Substitutions in an antibody Fv against Cmr5

The starting design was an antibody Fv modelled against a largely helical surface of Cmr5, a bacterial protein associated with the CRISPR type III-B/RAMP module. All structures and binding effects here came from computational prediction, not from laboratory measurement.

Target sequence: MRTLKQEYATTAFRFVEEVRDKKFKKEYLSRVKKLPSMITHNGLLTTLTFLYSKAKGDLENKADGVILRQLVEFLSDNEENVEGFIRKLAEETDFKKLLLYTKRALQLSQWLKRIAEGTLEEETSNAN

Starting design, numbered sequentially along each chain: VH: EVQLQESGPSLVKPSQTLSLTCSVTGVSIRKYFSNWIRKFPGNKFEYMGYILDYDDLFYNPSLKSRISFTRDTSKNQFYLKLNSVTTEDTATYYCAIDGLRIWGAGTTVTVSS VL: DVVMTQSPVSLPVSLGDQASISCRSSQSLQNSFGVNWLHWFLQKPGQSPKLLIYKASNRESGVPDRFSGSGSGTDFTFKISRVEAEDLGVYFCFQGLGSLTTFGGGTKLEIK

This is the structural model for those sequences.
């Protein structure tokens, strides 16, 4: 069984690879660069509902929809759809359990940012 | 339909270890915090803690030196061990998931010589 | 630990009456977003606990609208607008803001 720290890294590589050849990869990169800040400042539930409103039902071909799906897939261990997971967070009765999901989302988002910057950013010709 | 059922001994002697199993059907425990709660005579509930995955555990500080939780996701079960029991541990023990929405029926454990 | 104090301990009512139960906490249950982490459940004799109200005022799915909750901070109230025979049992509040979840002592609803 992999540790949770290993799961962040492994999952982030897989998620970024999913969008490497997509038309929206620049939009994805732009959003994941801000994702840790969004979670830290606005909280997890607000961040997920924001992505949900931007996705407009498209979890496959819009950057914010893909990010939403990826976060929920990881946080729910692929046991919940996005609407179900958002409702579960909204209906949580224990604040420390909500904070645990928030910490996990923040950790994954930091890995997504680093890996997306290393994978999806265009190489500059002016290196040196 | 989601169901939880506690099982284990109904009588335990002082100083022994109480071991309980919560068996879950209808949903995978992987997506839930798995909780233990007990109810003393006189309608007094006490939260004992939760287990999730990896290292994410919480124990009630008053029980921390005596209690441990484990789980087996392949059997869809989670477990309570309470060491060094006394008569003050006599209670009905419940497992619960989903923000304490789904509870087992409870199992009454008496600690007596 | 957050101490939860319920009153009354016992509440005898006639069918069709309103019932009102108080829950007070030793610390505010309101977080920085204004959410009150106070919840209510019912345990009928021989049955598992059933959540009725979460986060002070939200009815759980399938709970009749004659049940309601209100309050904020340290003072909370649970009401049944018209008591029915099936409402018999012990009502509890509990809080989920503190590091350790704690429960009220319960209120036994008795039909006269």
């Amino acid at each position: 069984m992999r540790t949770l720290k290993q799961e962040y890294a492994t999952t982030a590589f897989r998620f970024v690879e999913e969008v490497r050849d997509k038309k929206f990869k620049k939009e994805y990169l732009s959003r994941v660069k801000k994702l840790p800040s969004m979670i830290t400042h606005n909280g997890l539930l607000t961040t997920l509902t924001f992505l949900y409103s931007k996705a407009k039902g498209d979890l496959e071909n819009k950057a914010d929809g893909v990010i939403l799906r990826q976060l929920v897939e990881f946080l729910s261990d692929n046991e919940e759809n996005v609407e179900g997971f958002i409702r579960k967070l909204a209906e949580e009765t224990d604040f420390k359990k909500l904070l645990l999901y928030t910490k996990r989302a923040l950790q994954l988002s930091q890995w997504l940012k680093r890996i997306a910057e290393g994978t999806l950013e265009e190489e500059t010709s002016n290196a040196n | 339909e989601v169901q939880l059922q506690e099982s284990g001994p109904s009588l335990v002697k002082p100083s022994q270890t109480l071991s309980l199993t919560c068996s879950v059907t209808g949903v995978s425990i992987r997506k839930y915090f798995s909780n233990w709660i007990r109810k003393f005579p006189g309608n007094k509930f006490e939260y004992m803690g939760y287990i999730l995955d990896y290292d994410d555990l919480f124990y009630n500080p008053s029980l921390k030196s005596r209690i441990s939780f484990t789980r087996d996701t392949s059997k869809n079960q989670f477990y309570l061990k309470l060491n060094s029991v006394t008569t003050e541990d006599t209670a009905t023990y419940y497992c619960a998931i989903d923000g304490l929405r789904i509870w087992g029926a409870g199992t009454t454990v008496t600690v007596s010589s | 630990d957050v101490v939860m104090t319920q009153s009354p301990v016992s509440l005898p009512v006639s069918l069709g009456d309103q019932a009102s139960i108080s829950c007070r906490s030793s610390q505010s249950l309101q977080n920085s977003f204004g959410v009150n982490w106070l919840h209510w459940f019912l345990q009928k004799p021989g049955q598992s606990p059933k959540l009725l109200i979460y986060k002070a005022s939200n009815r759980e799915s399938g709970v009749p609208d004659r049940f309601s909750g209100s309050g904020s901070g340290t003072d909370f109230t649970f009401k049944i607008s018209r008591v029915e025979a099936e409402d018999l049992g012990v009502y509890f509040c509990f809080q989920g803001l503190g590091s350790l979840t704690t429960f009220g002592g319960g209120t036994k609803l008795e039909i006269k």

The light chain gathered around target residues A90 to L98. The heavy chain laid aromatic rings against target K96, K97, L100 and Y101, with salt bridges to acidic D77, E79 and E80 and to basic R104. Each step was compared with the parent sequence, meaning the best design up to that point.

With light W37I in place, the binder was predicted to fall far below the parent sequence. This framework tryptophan had covered target T93, D94, F95 and L98, and the variant could not be placed reliably. Isoleucine was probably too small to replace that broad ring.

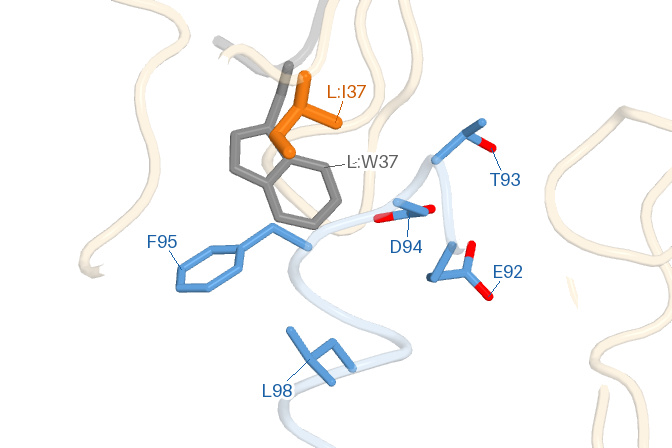
Light W37I overlaid on the parent pose near target T93, D94, F95 and L98, with the old side chain gray, the new one orange and target residues blue. In every panel, a dashed line is a polar contact in that particular model; the text counts only contacts that most of the models share.

For heavy D56M, the computed effect on binding was strongly negative. In CDR-H2, aspartate had touched target L100 and formed a salt bridge with R104. Methionine lay against both but could not pair with the charge. Heavy L52 also lost target L100, and heavy Y54 lost target T3 and L4, suggesting a disturbance across the loop.

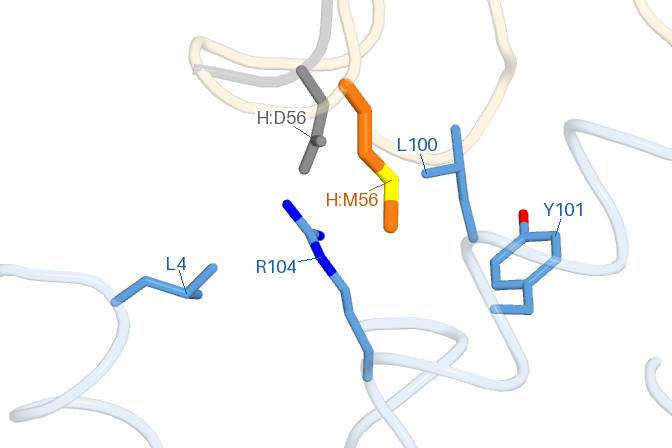
Heavy D56M beside target L4, L100, Y101 and R104.

The short version for heavy R101P was a prediction of much worse binding. The CDR-H3 arginine had rested on target E91 and hydrogen-bonded to its backbone. Proline, which left the pose uncertain, cannot donate that bond and may also have bent the loop.

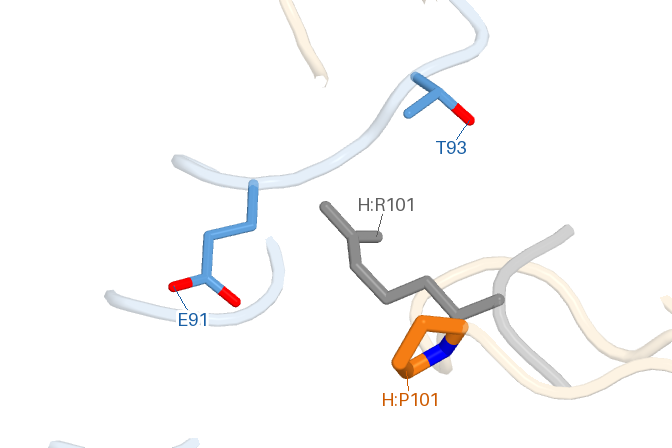
Heavy R101P overlaid on the parent pose near target E91 and T93.

With heavy K31Y + Y54D, the modelled binder greatly underperformed the parent sequence and had no dependable placement. In CDR-H1, heavy K31 had formed a salt bridge with target E80 and a backbone hydrogen bond to K88. In CDR-H2, heavy Y54 had covered target T3 and L4. Both positions changed charge and shape, so neither could be blamed alone.

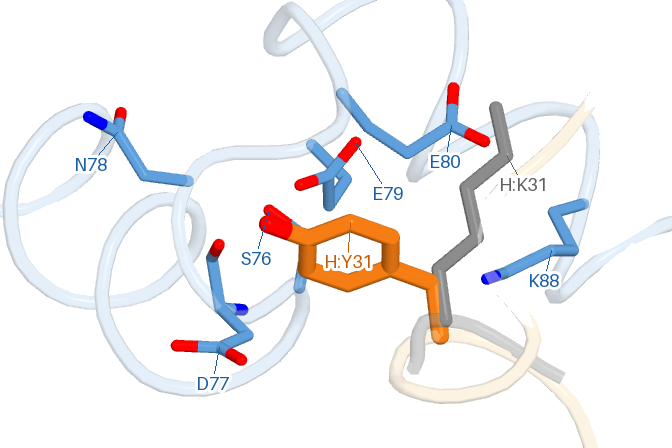
Heavy K31Y overlaid on the parent pose near target D77, E79, E80 and K88.

Heavy G99N was computed to be sharply negative for binding. The backbone of this CDR-H3 glycine had hydrogen-bonded to target T93. No trustworthy pose emerged with asparagine, perhaps because such a close approach left no room for a side chain.

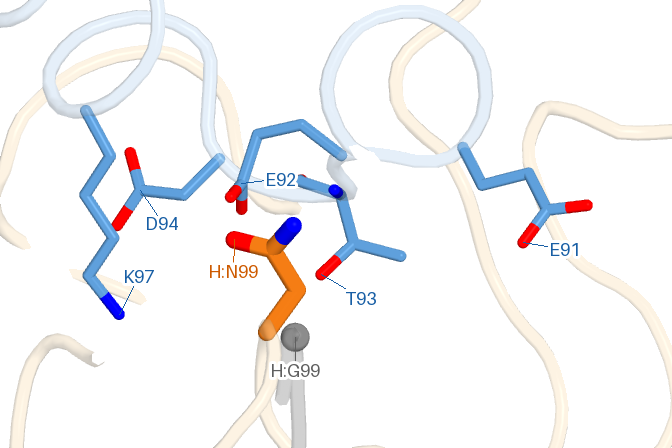
Heavy G99N overlaid on the parent pose near target E91 to D94 and K97.

Light Y54W, in short, was predicted to improve binding. The CDR-L2 tyrosine had touched target E91, while the larger tryptophan reached A90 as well, and heavy Y32 gained contact with target K88. The wider ring plausibly covered this helix end better. This variant became the parent sequence.

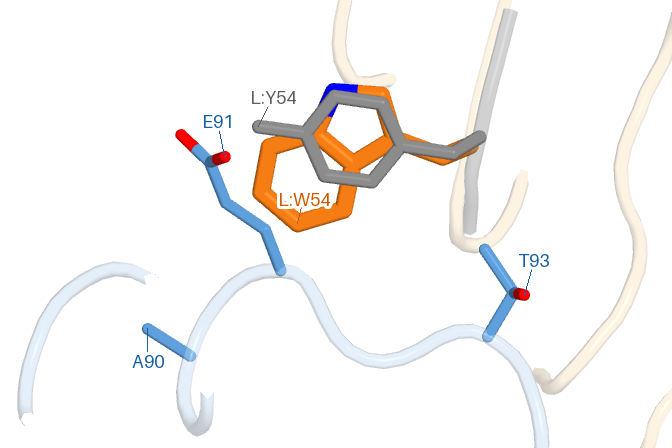
Light Y54W beside target A90, E91 and T93.

With heavy R30K, the binder roughly matched the parent sequence in predicted binding. The CDR-H1 arginine had formed salt bridges with target D77 and E79 and a hydrogen bond to the D77 backbone. Lysine merely rested against E79, so those particular bonds seemed dispensable, at least while a positive charge remained. Arginine was kept.

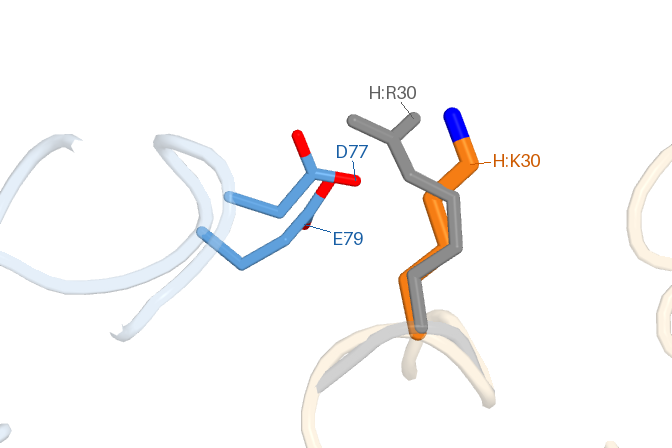
Heavy R30K beside target D77 and E79.

The computed outcome of heavy L52F + F58Q was positive for binding. In CDR-H2, phenylalanine 52 kept the leucine's contact with target L100 and added Y101, while glutamine 58 lay against target K96 as its predecessor had. Heavy K31 traded its salt bridge with target E80 for contacts with S76, D77 and the L75 backbone, and heavy R30 lost its hydrogen bond to the target D77 backbone. Added aromatic packing may have helped, but neither substitution was tried alone. Both joined light W54 in the parent sequence.

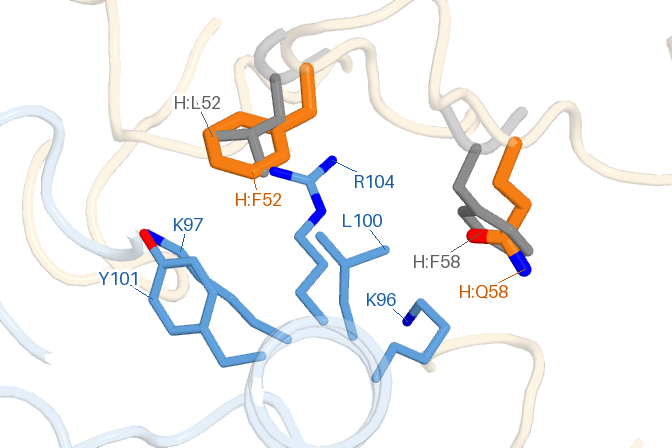
Heavy L52F + F58Q beside target K96, K97, L100, Y101 and R104.

Heavy R30Y was predicted to weaken binding greatly. The salt bridges to target D77 and E79 disappeared and the binder shifted, leaving tyrosine against target F13 and hydrogen-bonded to T119. Since lysine had been tolerated, a positive charge here may have helped orient the binder on the acidic loop.

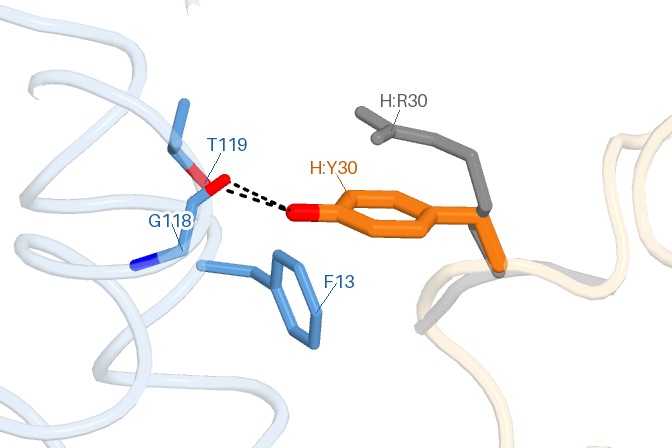
Heavy R30Y near target F13, G118 and T119, with the parent overlaid on the new pose.

Carrying heavy D56R, the binder was predicted to underperform the parent sequence. By now the aspartate touched only target L100. Arginine kept that contact and gained a salt bridge to target D77, but pressed its positive charge against R104. Like methionine earlier, it replaced a short acid with a longer side chain, and either feature might have mattered beside target R104.

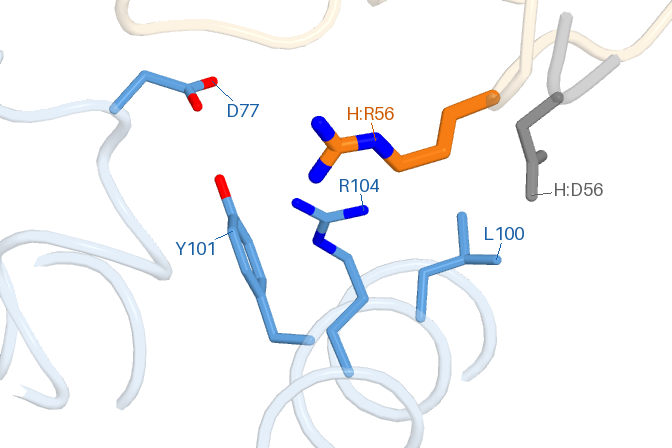
Heavy D56R beside target D77, L100, Y101 and R104.

The computed verdict on heavy F52W was worse binding. Tryptophan retained target L100 and Y101 and added K97 and R104, while heavy K31 left target L75, S76 and D77 and returned to E80. The bulkier ring may have displaced its neighbours, although the contacts alone did not explain the decline.

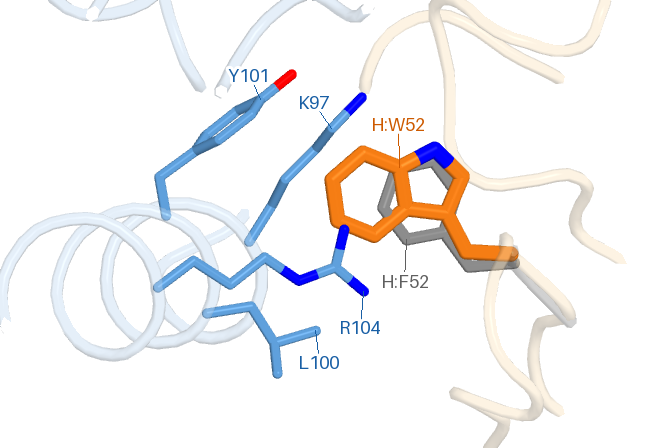
Heavy F52W beside target K97, L100, Y101 and R104.

With heavy F33V + F52L, modelled binding fell far short of the parent sequence. In CDR-H1, heavy F33 had spanned target D94, K96, K97 and L100, whereas valine reached only K97. Restoring leucine at heavy 52 kept target L100 but gave up Y101. Shrinking both probably thinned the central packing, though their shares could not be separated.

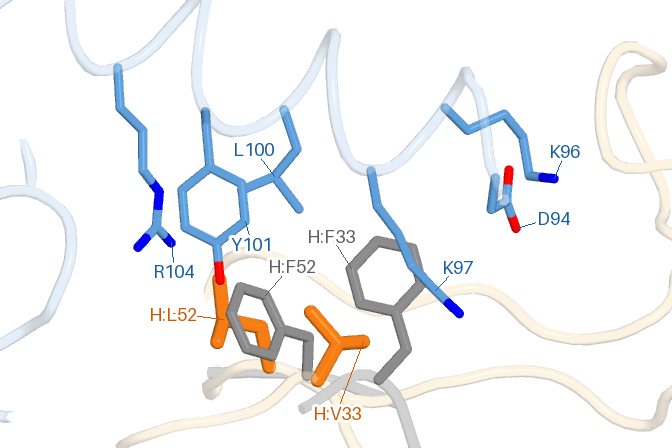
Heavy F33V + F52L beside target D94, K96, K97, L100 and Y101.

Light L97Y was computed to be about flat for binding and was not adopted. Leucine and tyrosine both leaned on target F95 from CDR-L3, and the ring found no additional partner.

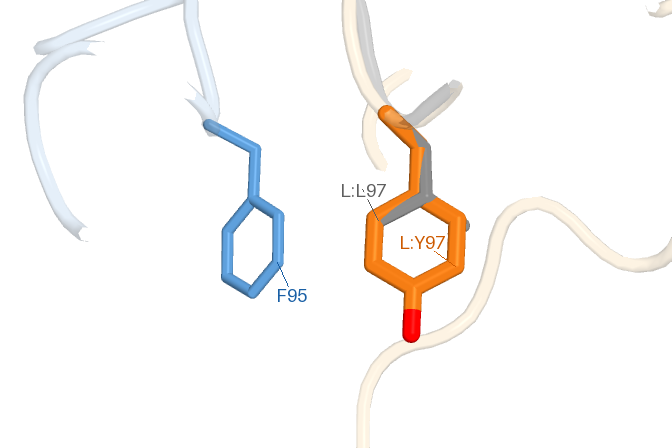
Light L97Y beside target F95.

In brief, heavy R30S + D53Y made predicted binding far worse. Serine touched target E79 without the arginine's salt bridges. In CDR-H2, tyrosine gave up the aspartate's bridge to target R104, instead meeting D77 and hydrogen-bonding to the backbones of F74 and L75. The binder moved, plausibly because charge pairing was lost at both sites together.

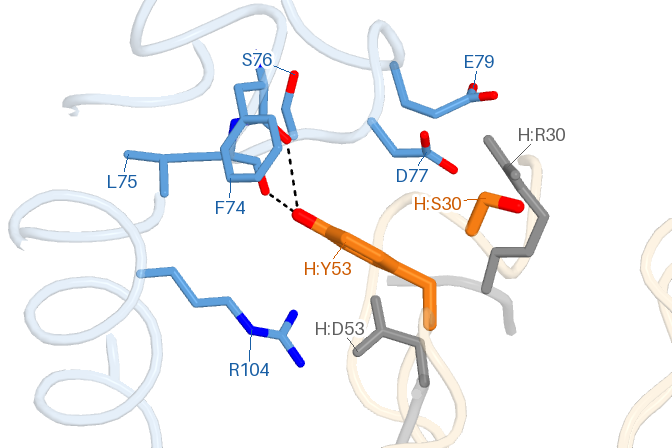
Heavy R30S + D53Y beside target F74, L75, D77, E79 and R104.

With light S99E in place, the binder was expected to perform about as well as the parent sequence. Both residues only grazed target K96 from CDR-L3, so the added negative charge yielded no salt bridge. Serine stayed.

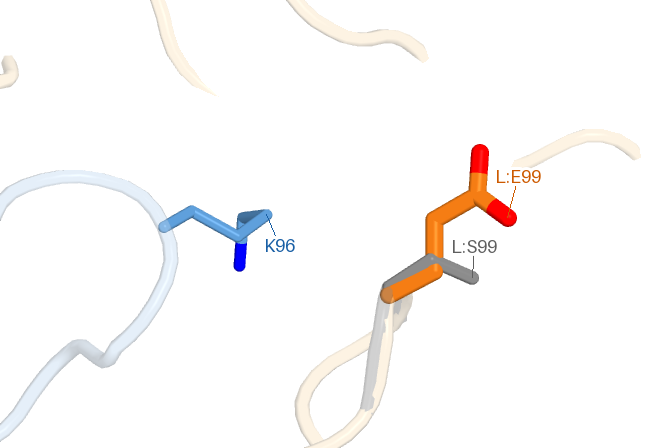
Light S99E beside target K96.

For heavy S28G + light L97I, computed binding was essentially unchanged. The CDR-H1 serine had only brushed target E79, and glycine made no lasting contact. Isoleucine took over the leucine's packing against target F95. Neither substitution was carried forward.

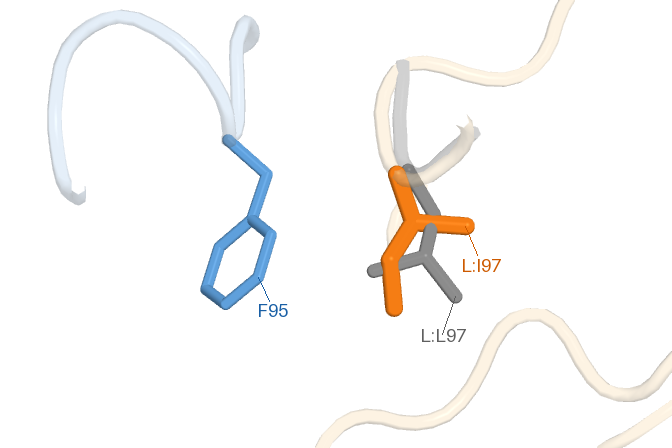
Light L97I beside target F95.

The best design overall combined light Y54W + heavy L52F + heavy F58Q. It was predicted to bind far better than the starting design, with a confidently modelled interface.

Final design: VH: EVQLQESGPSLVKPSQTLSLTCSVTGVSIRKYFSNWIRKFPGNKFEYMGYIFDYDDLQYNPSLKSRISFTRDTSKNQFYLKLNSVTTEDTATYYCAIDGLRIWGAGTTVTVSS VL: DVVMTQSPVSLPVSLGDQASISCRSSQSLQNSFGVNWLHWFLQKPGQSPKLLIWKASNRESGVPDRFSGSGSGTDFTFKISRVEAEDLGVYFCFQGLGSLTTFGGGTKLEIK

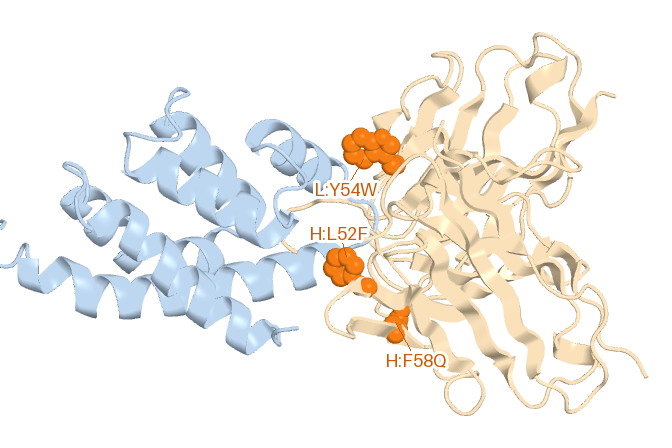
The whole final complex, with Cmr5 pale blue, the binder pale orange and the side chains changed from the start as orange spheres.

Taken together, the predictions favored broad aromatic cover of the target from A90 to Y101: tryptophan at light 37 and 54, and phenylalanine at heavy 33 and 52, accompanied by glutamine at heavy 58. Support for heavy 33 and 58 came only from paired substitutions. Beside target E91 and T93, they favored arginine at heavy 101 and glycine at heavy 99. Around this core they preferred complementary charge, with arginine or lysine at heavy 30 facing target D77 and E79, and aspartate at heavy 56, and probably 53, near target R104.

Light 97 accepted several hydrophobic side chains, and the glancing positions light 99 and heavy 28 tolerated the changes tried. The predictions argued against shrinking the central rings, enlarging heavy 52 to tryptophan, crowding or stiffening CDR-H3, and removing or reversing the flanking charges, even when the replacement made new contacts.